Designing a minibinder against a Paracoccus HEPN domain protein

The target is the MAE-28990/MAE-18760-like HEPN domain-containing protein from Paracoccus.

Target sequence: MTMPRANNRLPTDFAAALGHAVSGFGFLEEALKRAIFSLSLEGLGKKPDDRALAAFLQRMEEIGDDTMGTLIDQFLAQAGRARIADRKELAADLRRIRHSRNLLCHASWKVSPRKDYWHPSFLNTRGEVYPDDLSVPDLDAIHDLTLATAARIIEIMRATGIEGEWLGASGAVE

Starting binder sequence: MIFFFFKSDDVFVIMLIDGDRVILVVFERDDNGWEPKARVVLDRDEEDEFEREFEERIKEGEDDDEDLARIIFRYFRERFGI

Computed backbone of the complex, before any changes:
Amino acid sequence: MTMPRANNRLPTDFAAALGHAVSGFGFLEEALKRAIFSLSLEGLGKKPDDRALAAFLQRMEEIGDDTMGTLIDQFLAQAGRARIADRKELAADLRRIRHSRNLLCHASWKVSPRKDYWHPSFLNTRGEVYPDDLSVPDLDAIHDLTLATAARIIEIMRATGIEGEWLGASGAVE
Amino acid sequence: MIFFFFKSDDVFVIMLIDGDRVILVVFERDDNGWEPKARVVLDRDEEDEFEREFEERIKEGEDDDEDLARIIFRYFRERFGI
């Protein structure tokens, strides 16, 4: 009798899809931080006084330690101030992604009676509701939504013009 | 994503380090507030050069936040003509 494999080893295709989805969450967090910075700097105006600049800096220092939930809330607040047209749709998508991220990053994976599916098991204290079992296509859909949402946030960031304006010098500007 | 801030009476610098990018935003004080003077995205070679120049000036004993803001502003004025 051979010793059983480690019971937490997933099939290669499922593990790869999970890894891509998790990588996508990291990319989205980066996009959120960059967009919050750009929108907040734009919101500062053309010539901030001492108080406005100090408040901006305090907010930016806090952003470095924020959870994804806090980053989403701050981004949506800035998008609201800037009157971003699809803010409501972004909020819905970001809420879905946050839920998926919490599930995928904290669940332990159990065998499912459904072929090619896995059960994401995790404990919470708020009236346990286990999600549906997930397949590779389900993970791919989470990844696709995450990247598409990050791309929309990057478009909003770039529309601020912060990265395209060189104030008073000729140098490396993206 | 990491922020550094350097402030003197007349120069304010925000340095944003974001993966393989360094973004600098430079303000100069006048009577009416903080005038944006420069926004620069440094590539890898420019970042390395900036780090060498910055370290050299710190070795000269200039490590107060006010002095650091002026060092960065002077570097950018010389390098990028602001």

All structures and changes in binding described here are computer predictions, not laboratory measurements.

What does F3K/F12M/V41W do to binding? In the starting binder, Phe3 rests against the target's Phe37, Met60 and Ile63, Phe12 lies on the target's Leu53 and Leu57, and Val41 has no consistent partner. The mutant impairs predicted binding and is set aside. It cannot be placed reliably on the target. A charged lysine facing a hydrophobic patch is a plausible cause, though the other replacements may contribute.

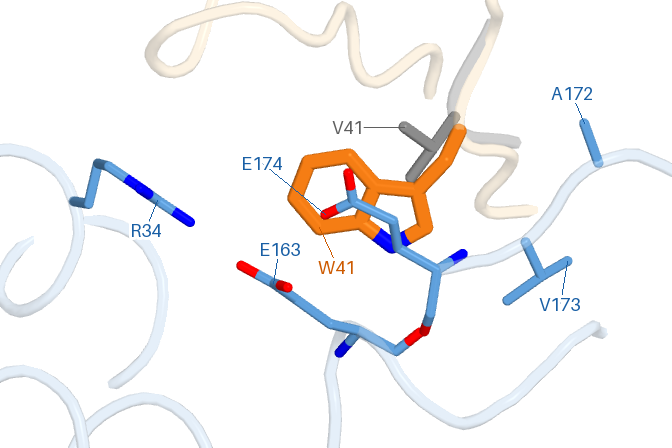
V41W is overlaid on the starting pose near target Arg34, Glu163 and Glu174, with the old side chain gray, the new one orange and target residues blue. In every panel, a dashed line is a polar contact in that particular model; a bond that most other predictions lack is treated as absent in the text.

Does D18M raise, lower or preserve binding? Asp18, on the binder's second strand, forms a salt bridge with target Arg34 but sits close to the negative charge of target Glu30. The replacement raises predicted binding and enters the parent sequence. Met18 still leans on Arg34, although the salt bridge is gone, as is one between binder Arg21 and target Glu163. Relief from repulsion by Glu30 probably outweighs these losses.

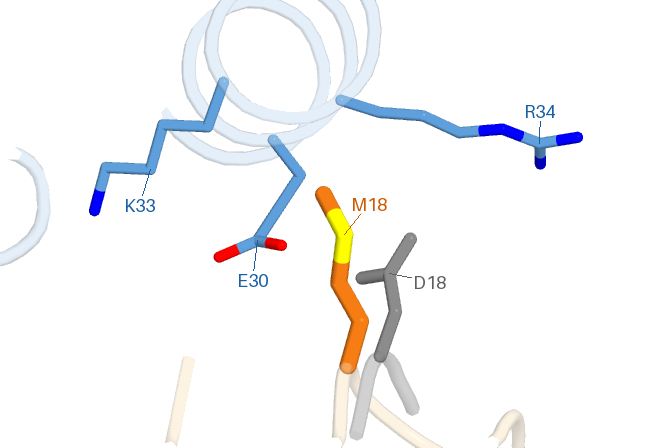
D18M is shown with target Glu30, Lys33 and Arg34.

Does L16I/R29L/I82L compromise recognition of the target? The binder's Leu16 touches target Phe37, its Arg29 pairs with target Asp50, and its terminal Ile82 meets target Leu167. Yes, predicted recognition is severely compromised, and the parent sequence stays. No dependable bound arrangement emerges, so contacts cannot show which replacement is responsible.

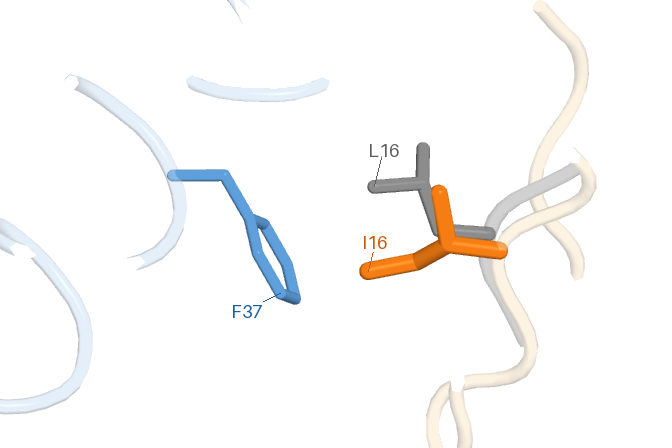
L16I is overlaid on the parent's pose beside target Phe37.

What effect does I23A/F27Y/R79K have on binding? Phe27, on the binder's third strand, lies against target Pro48, while binder Ile23 and Arg79 make no lasting contact. Predicted binding is essentially unchanged, and the mutant is not kept. Tyr27 retains the contact with Pro48, probably because the aromatic ring is conserved, and Ala23 meets target Trp166.

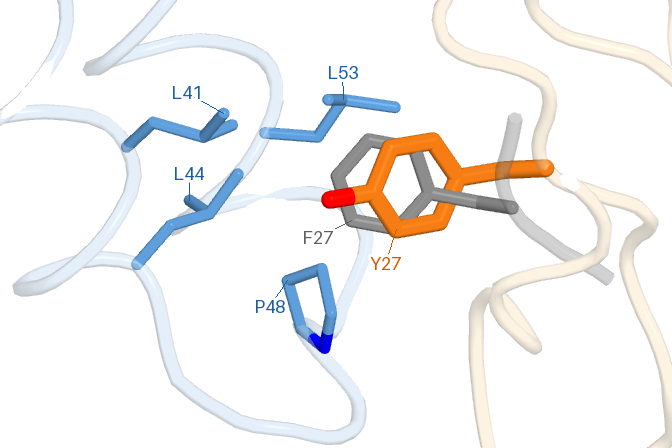
F27Y is shown with target Leu41, Leu44, Pro48 and Leu53.

Does M18S/P36L/R39K raise, lower or preserve binding? Binder Met18 rests on target Arg34. On the binder's fourth strand, Pro36 touches target Lys46, and Arg39 hydrogen-bonds to the target backbone at Glu163 and Trp166. The mutant raises predicted binding and becomes the parent sequence. Ser18 hydrogen-bonds to target Glu30, and Leu36 forms a backbone hydrogen bond with Lys46. Lys39 keeps the Glu163 bond, lies against target Leu41 and Trp166, and pairs its backbone with target Leu167. Leucine supplies the backbone NH that proline lacks, which may help, but its share of the gain is unknown.

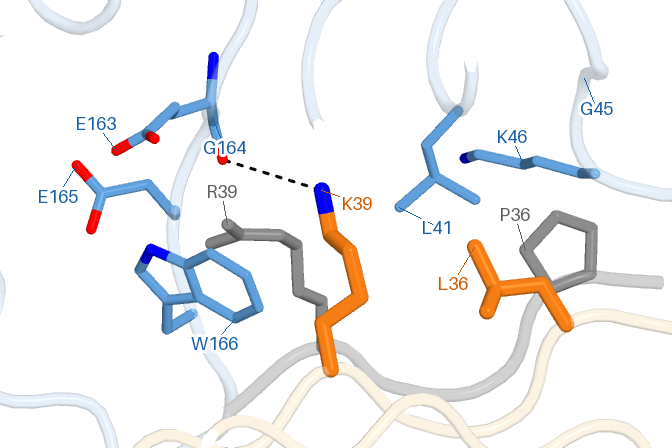
R39K and P36L are shown with target Leu41, Lys46, Glu163 and Trp166.

Does G33E compromise recognition? Gly33, on the binder's fourth strand, only grazes target Pro48, Asp49 and Asp50. No, modelled recognition is about the same, and the parent sequence is retained. Glu33 merely brushes target Lys47 and Pro48, apparently too lightly to matter here.

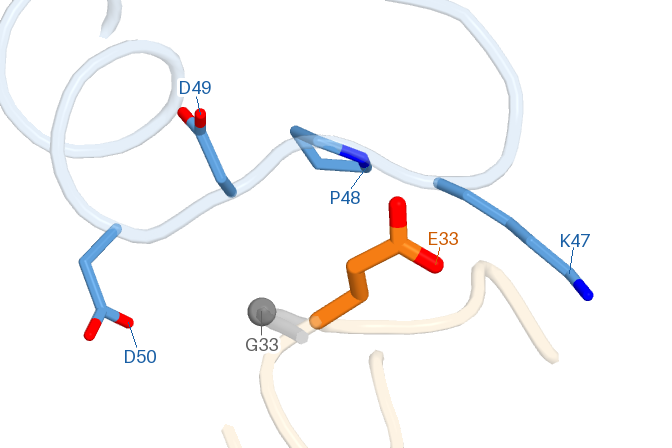
G33E is shown with target Lys47, Pro48, Asp49 and Asp50.

What does M1F/F3V/R29H do to binding? Binder Met1 contacts target Glu30 and Lys33, binder Phe3 covers target Phe37 and Met60, and binder Arg29 pairs with target Asp50. The mutant is predicted to impair binding and is dropped. Phe1 reaches target Lys33, Phe37 and Ile63, but Val3 hardly reaches Met60 and His29 loses the salt bridge. The backbone bond from binder Trp34 to target Pro48 also disappears. Valine may be too small for the hydrophobic patch, though it is not tested alone.

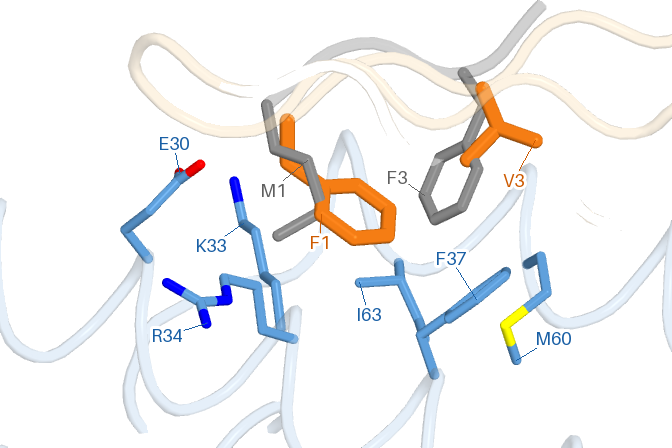
M1F and F3V are shown with target Lys33, Phe37, Met60 and Ile63.

Does W34H raise, lower or preserve binding? Trp34, on the binder's fourth strand, shares a backbone hydrogen bond with target Pro48, hydrogen-bonds to target Asp50 and covers target Leu53. The replacement lowers predicted binding and is not adopted. His34 touches all three residues and keeps the backbone bond, but bonds again to Pro48 in place of Asp50. The site seems to prefer the larger indole ring, its bond to Asp50, or both.

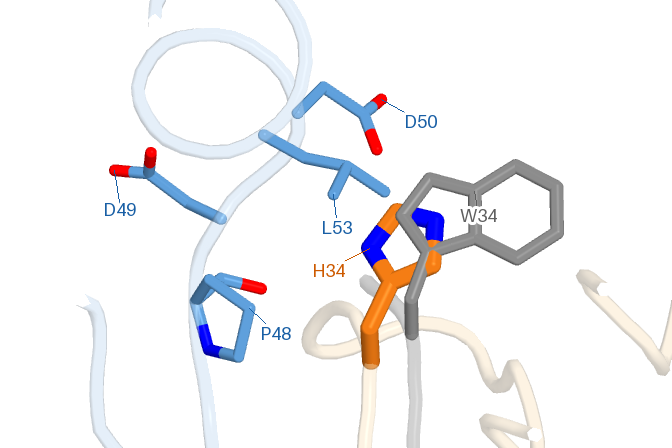
W34H is shown with target Pro48, Asp49, Asp50 and Leu53.

Does I23T compromise recognition? Ile23, on the binder's third strand, now lies against target Arg34 and Trp166. No, predicted recognition is practically unaffected, and isoleucine stays. Thr23 still meets Trp166 and hydrogen-bonds to Arg34, so a polar interaction may make up for the lost nonpolar surface.

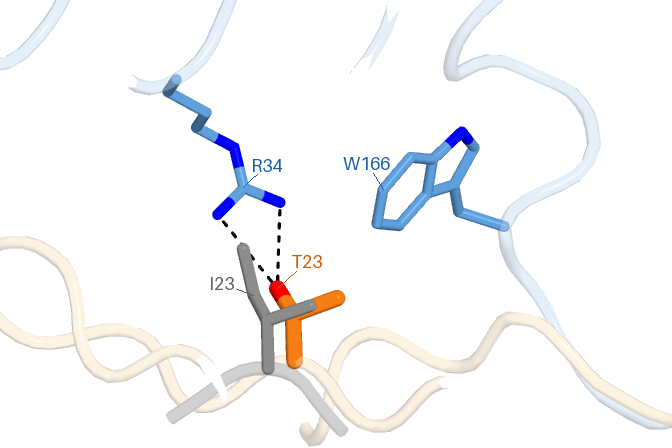
I23T is shown with target Arg34 and Trp166.

How does E35W/K39M/V40Y affect binding? Along the binder's fourth strand, Glu35 touches target Lys47, Lys39 engages target Leu41, Glu163, Trp166 and Leu167, and Val40 also rests on Leu167. The mutant greatly impairs predicted binding and is discarded. Its position on the target is uncertain. Methionine cannot donate lysine's side-chain hydrogen bonds, and the new rings may crowd the strand, but these possibilities cannot be separated.

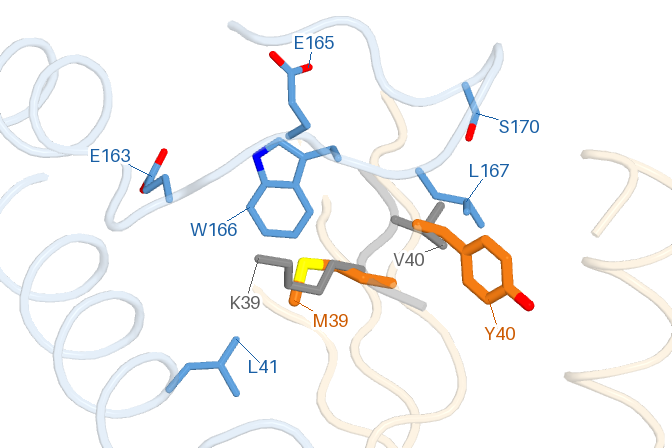
K39M and V40Y are overlaid on the parent's pose near target Leu41, Glu163, Trp166 and Leu167.

Does L16F/R21E/V40K raise, lower or preserve binding? The binder's Leu16 touches target Phe37, its Arg21 pairs with target Glu174, and its Val40 meets target Leu167. The mutant raises predicted binding and becomes the parent sequence. Phe16 spreads across target Lys33, Arg34 and Phe37, Glu21 forms a salt bridge with Arg34, and Lys40 lies along target Trp166. Binder Ser18 also gains a hydrogen bond to Arg34. Broader packing and complementary charge around this arginine plausibly act together.

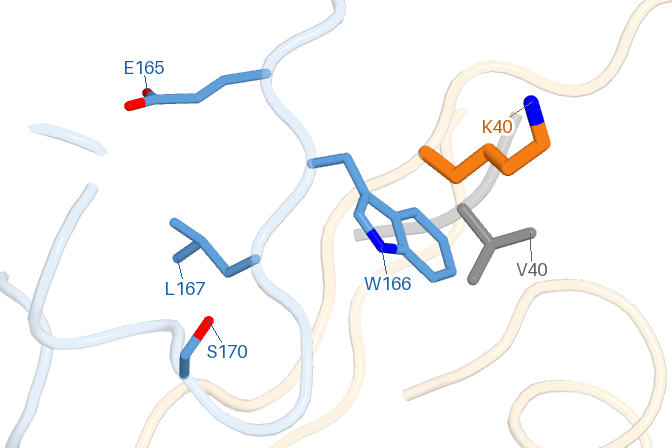
V40K is shown with target Glu165, Trp166, Leu167 and Ser170.

Does F3Y/F16E/F27Y compromise recognition? Of these binder rings, Phe3 now contacts target Leu57, Met60 and Glu61, Phe16 covers target Lys33, Arg34 and Phe37, and Phe27 meets target Leu41, Pro48 and Leu53. Yes, computed recognition suffers greatly, and the parent sequence stands. Tyr3 shifts toward target Phe37 and Ile63, Glu16 touches only Phe37, and Tyr27 leaves both leucines while bonding to the backbone of target Gly45. Exchanging a ring for a charge at position 16 is a likely cost, though the tyrosines may add to it.

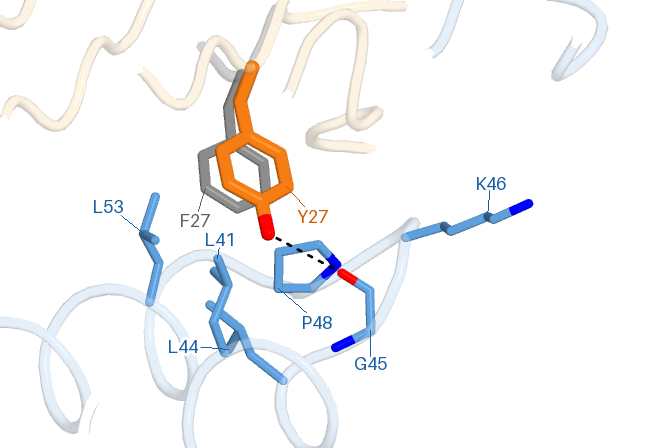
F27Y is shown with target Leu41, Gly45, Pro48 and Leu53.

What does V41I do to binding? Val41, on the binder's fourth strand, makes only glancing contact with target Arg34 and Gly164. The replacement sharply impairs predicted binding, so valine stays. Ile41 presses on target Ile162, binder Lys39 moves its hydrogen bond from the backbone of Ile162 to that of target Thr160, and binder Ile23 leaves Arg34. The extra bulk may displace the strand, although these shifts do not fully explain so large a loss.

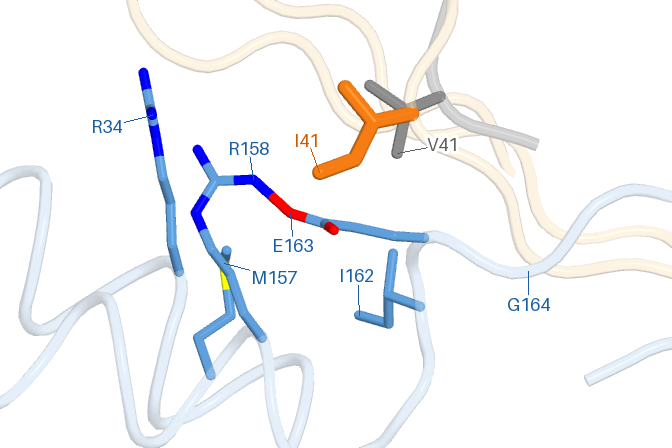
V41I is shown with target Arg34, Ile162, Glu163 and Gly164.

Does I23D/W34Q/K39N raise, lower or preserve binding? Binder Ile23 rests on target Arg34 and Phe37, binder Trp34 engages target Pro48, Asp50 and Leu53, and binder Lys39 contacts target Leu41 and Ile162. The mutant lowers predicted binding drastically and is rejected. No trustworthy complex is obtained. Small polar side chains presumably remove too much packing at once.

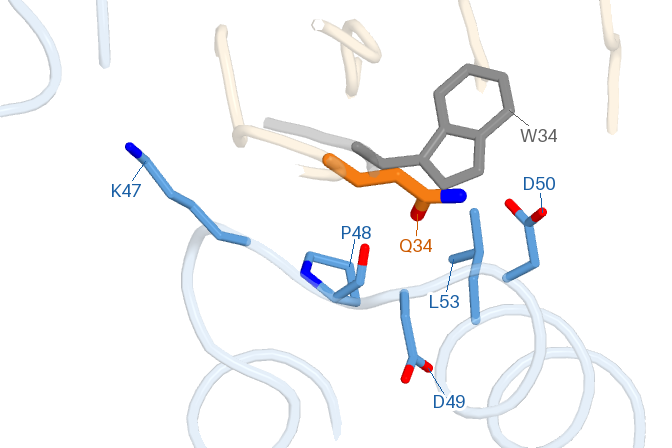
W34Q is overlaid on the parent's pose near target Pro48, Asp50 and Leu53.

Does V25H/G33A/A38T compromise recognition? The binder's Val25 sits on target Phe37 and Leu41, its Gly33 skims target Pro48, and its Ala38 meets target Trp166. Yes, predicted recognition is badly compromised, and none of the replacements is kept. His25 retains both partners and Ala33 touches target Lys47, but Thr38 loses Trp166. Binder Ile23 and Lys39 lose packing too. Larger, more polar residues at 25 and 38 may disturb a close hydrophobic fit.

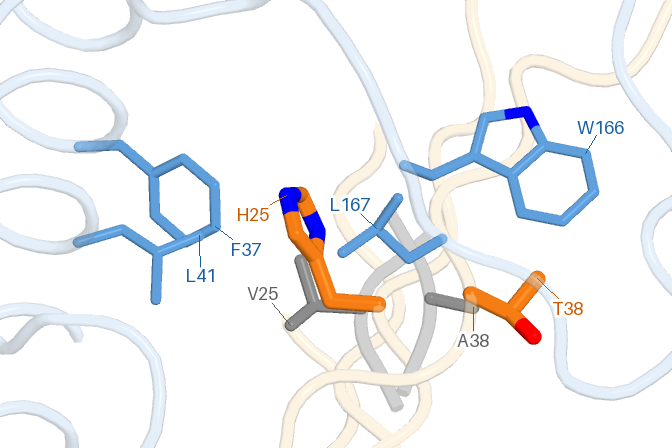
V25H and A38T are shown with target Phe37, Leu41, Trp166 and Leu167.

What effect does F5Y/F12V/G33E have on binding? Binder Phe5 scarcely reaches target Glu61, binder Phe12 lies on target Leu53 and Leu57, and binder Gly33 skims target Pro48. The mutant enhances predicted binding and becomes the parent sequence. Tyr5 settles against Leu57 and Glu61, Val12 keeps Leu57, and Glu33 forms a salt bridge with target Lys47. Binder Phe27 also gains target Leu44. Since G33E alone makes little difference in an earlier parent, the gain may come from repacking around Leu57 or from the combination.

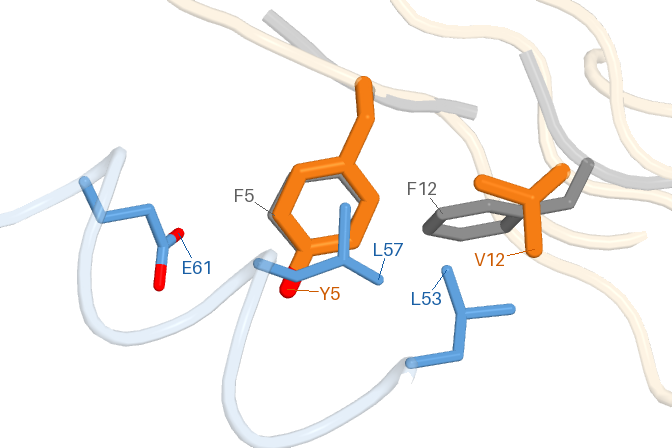
F12V and F5Y are shown with target Leu53, Leu57 and Glu61.

Does R29S raise, lower or preserve binding? Arg29, on the binder's third strand, forms a salt bridge with target Asp50. The replacement roughly preserves predicted binding and is not carried forward. Ser29 has no regular partner, while binder Trp34 now also rests against Asp50. The salt bridge appears dispensable, perhaps because it is exposed to water.

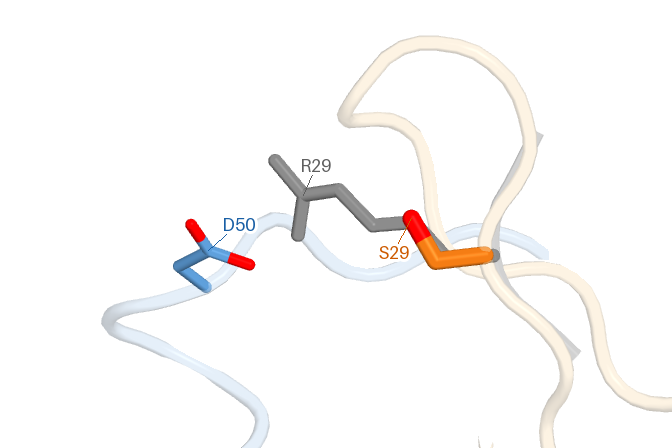
R29S is shown with target Asp50.

The best design carries F5Y/F12V/L16F/D18S/R21E/G33E/P36L/R39K/V40K. It is predicted to bind far better than the starting binder, and its interface is modelled with confidence.

Final binder sequence: MIFFYFKSDDVVVIMFISGDEVILVVFERDDNEWELKAKKVLDRDEEDEFEREFEERIKEGEDDDEDLARIIFRYFRERFGI

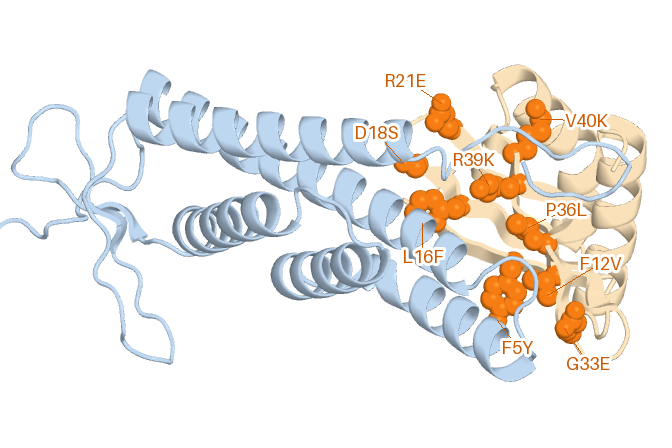
The whole final complex is shown with the target pale blue, the binder pale orange and side chains that differ from the start as orange spheres.

The predictions favor a binder whose strands lay a hydrophobic face over the target's Phe37, Leu41, Leu53, Leu57 and Met60. On the binder, that means aromatic rings at 3, 5, 16 and 27, with aliphatic side chains at 12, 14 and 25. Tryptophan at 34 has support from a single replacement, whereas most other preferences are inferred from contacts and combined changes.

Around that face, the predictions favor backbone hydrogen bonds from binder Trp34 and Leu36 to target Pro48 and Lys46, and a neutral residue at binder position 18 beside target Glu30. Binder glutamates at 21 and 33 complement target Arg34 and Lys47, and binder lysines at 39 and 40 engage the target loop from Ile162 to Trp166. Binder position 23 tolerates alanine or threonine, and 29 tolerates serine.

The changes to avoid in the binder are enlarging Val41, shrinking Trp34 and restoring the acid at 18. With less certainty, the predictions also disfavor charged residues at 3, 16 or 23, a small residue at 3, bulkier polar residues at 25 and 38, and giving up the lysine at 39.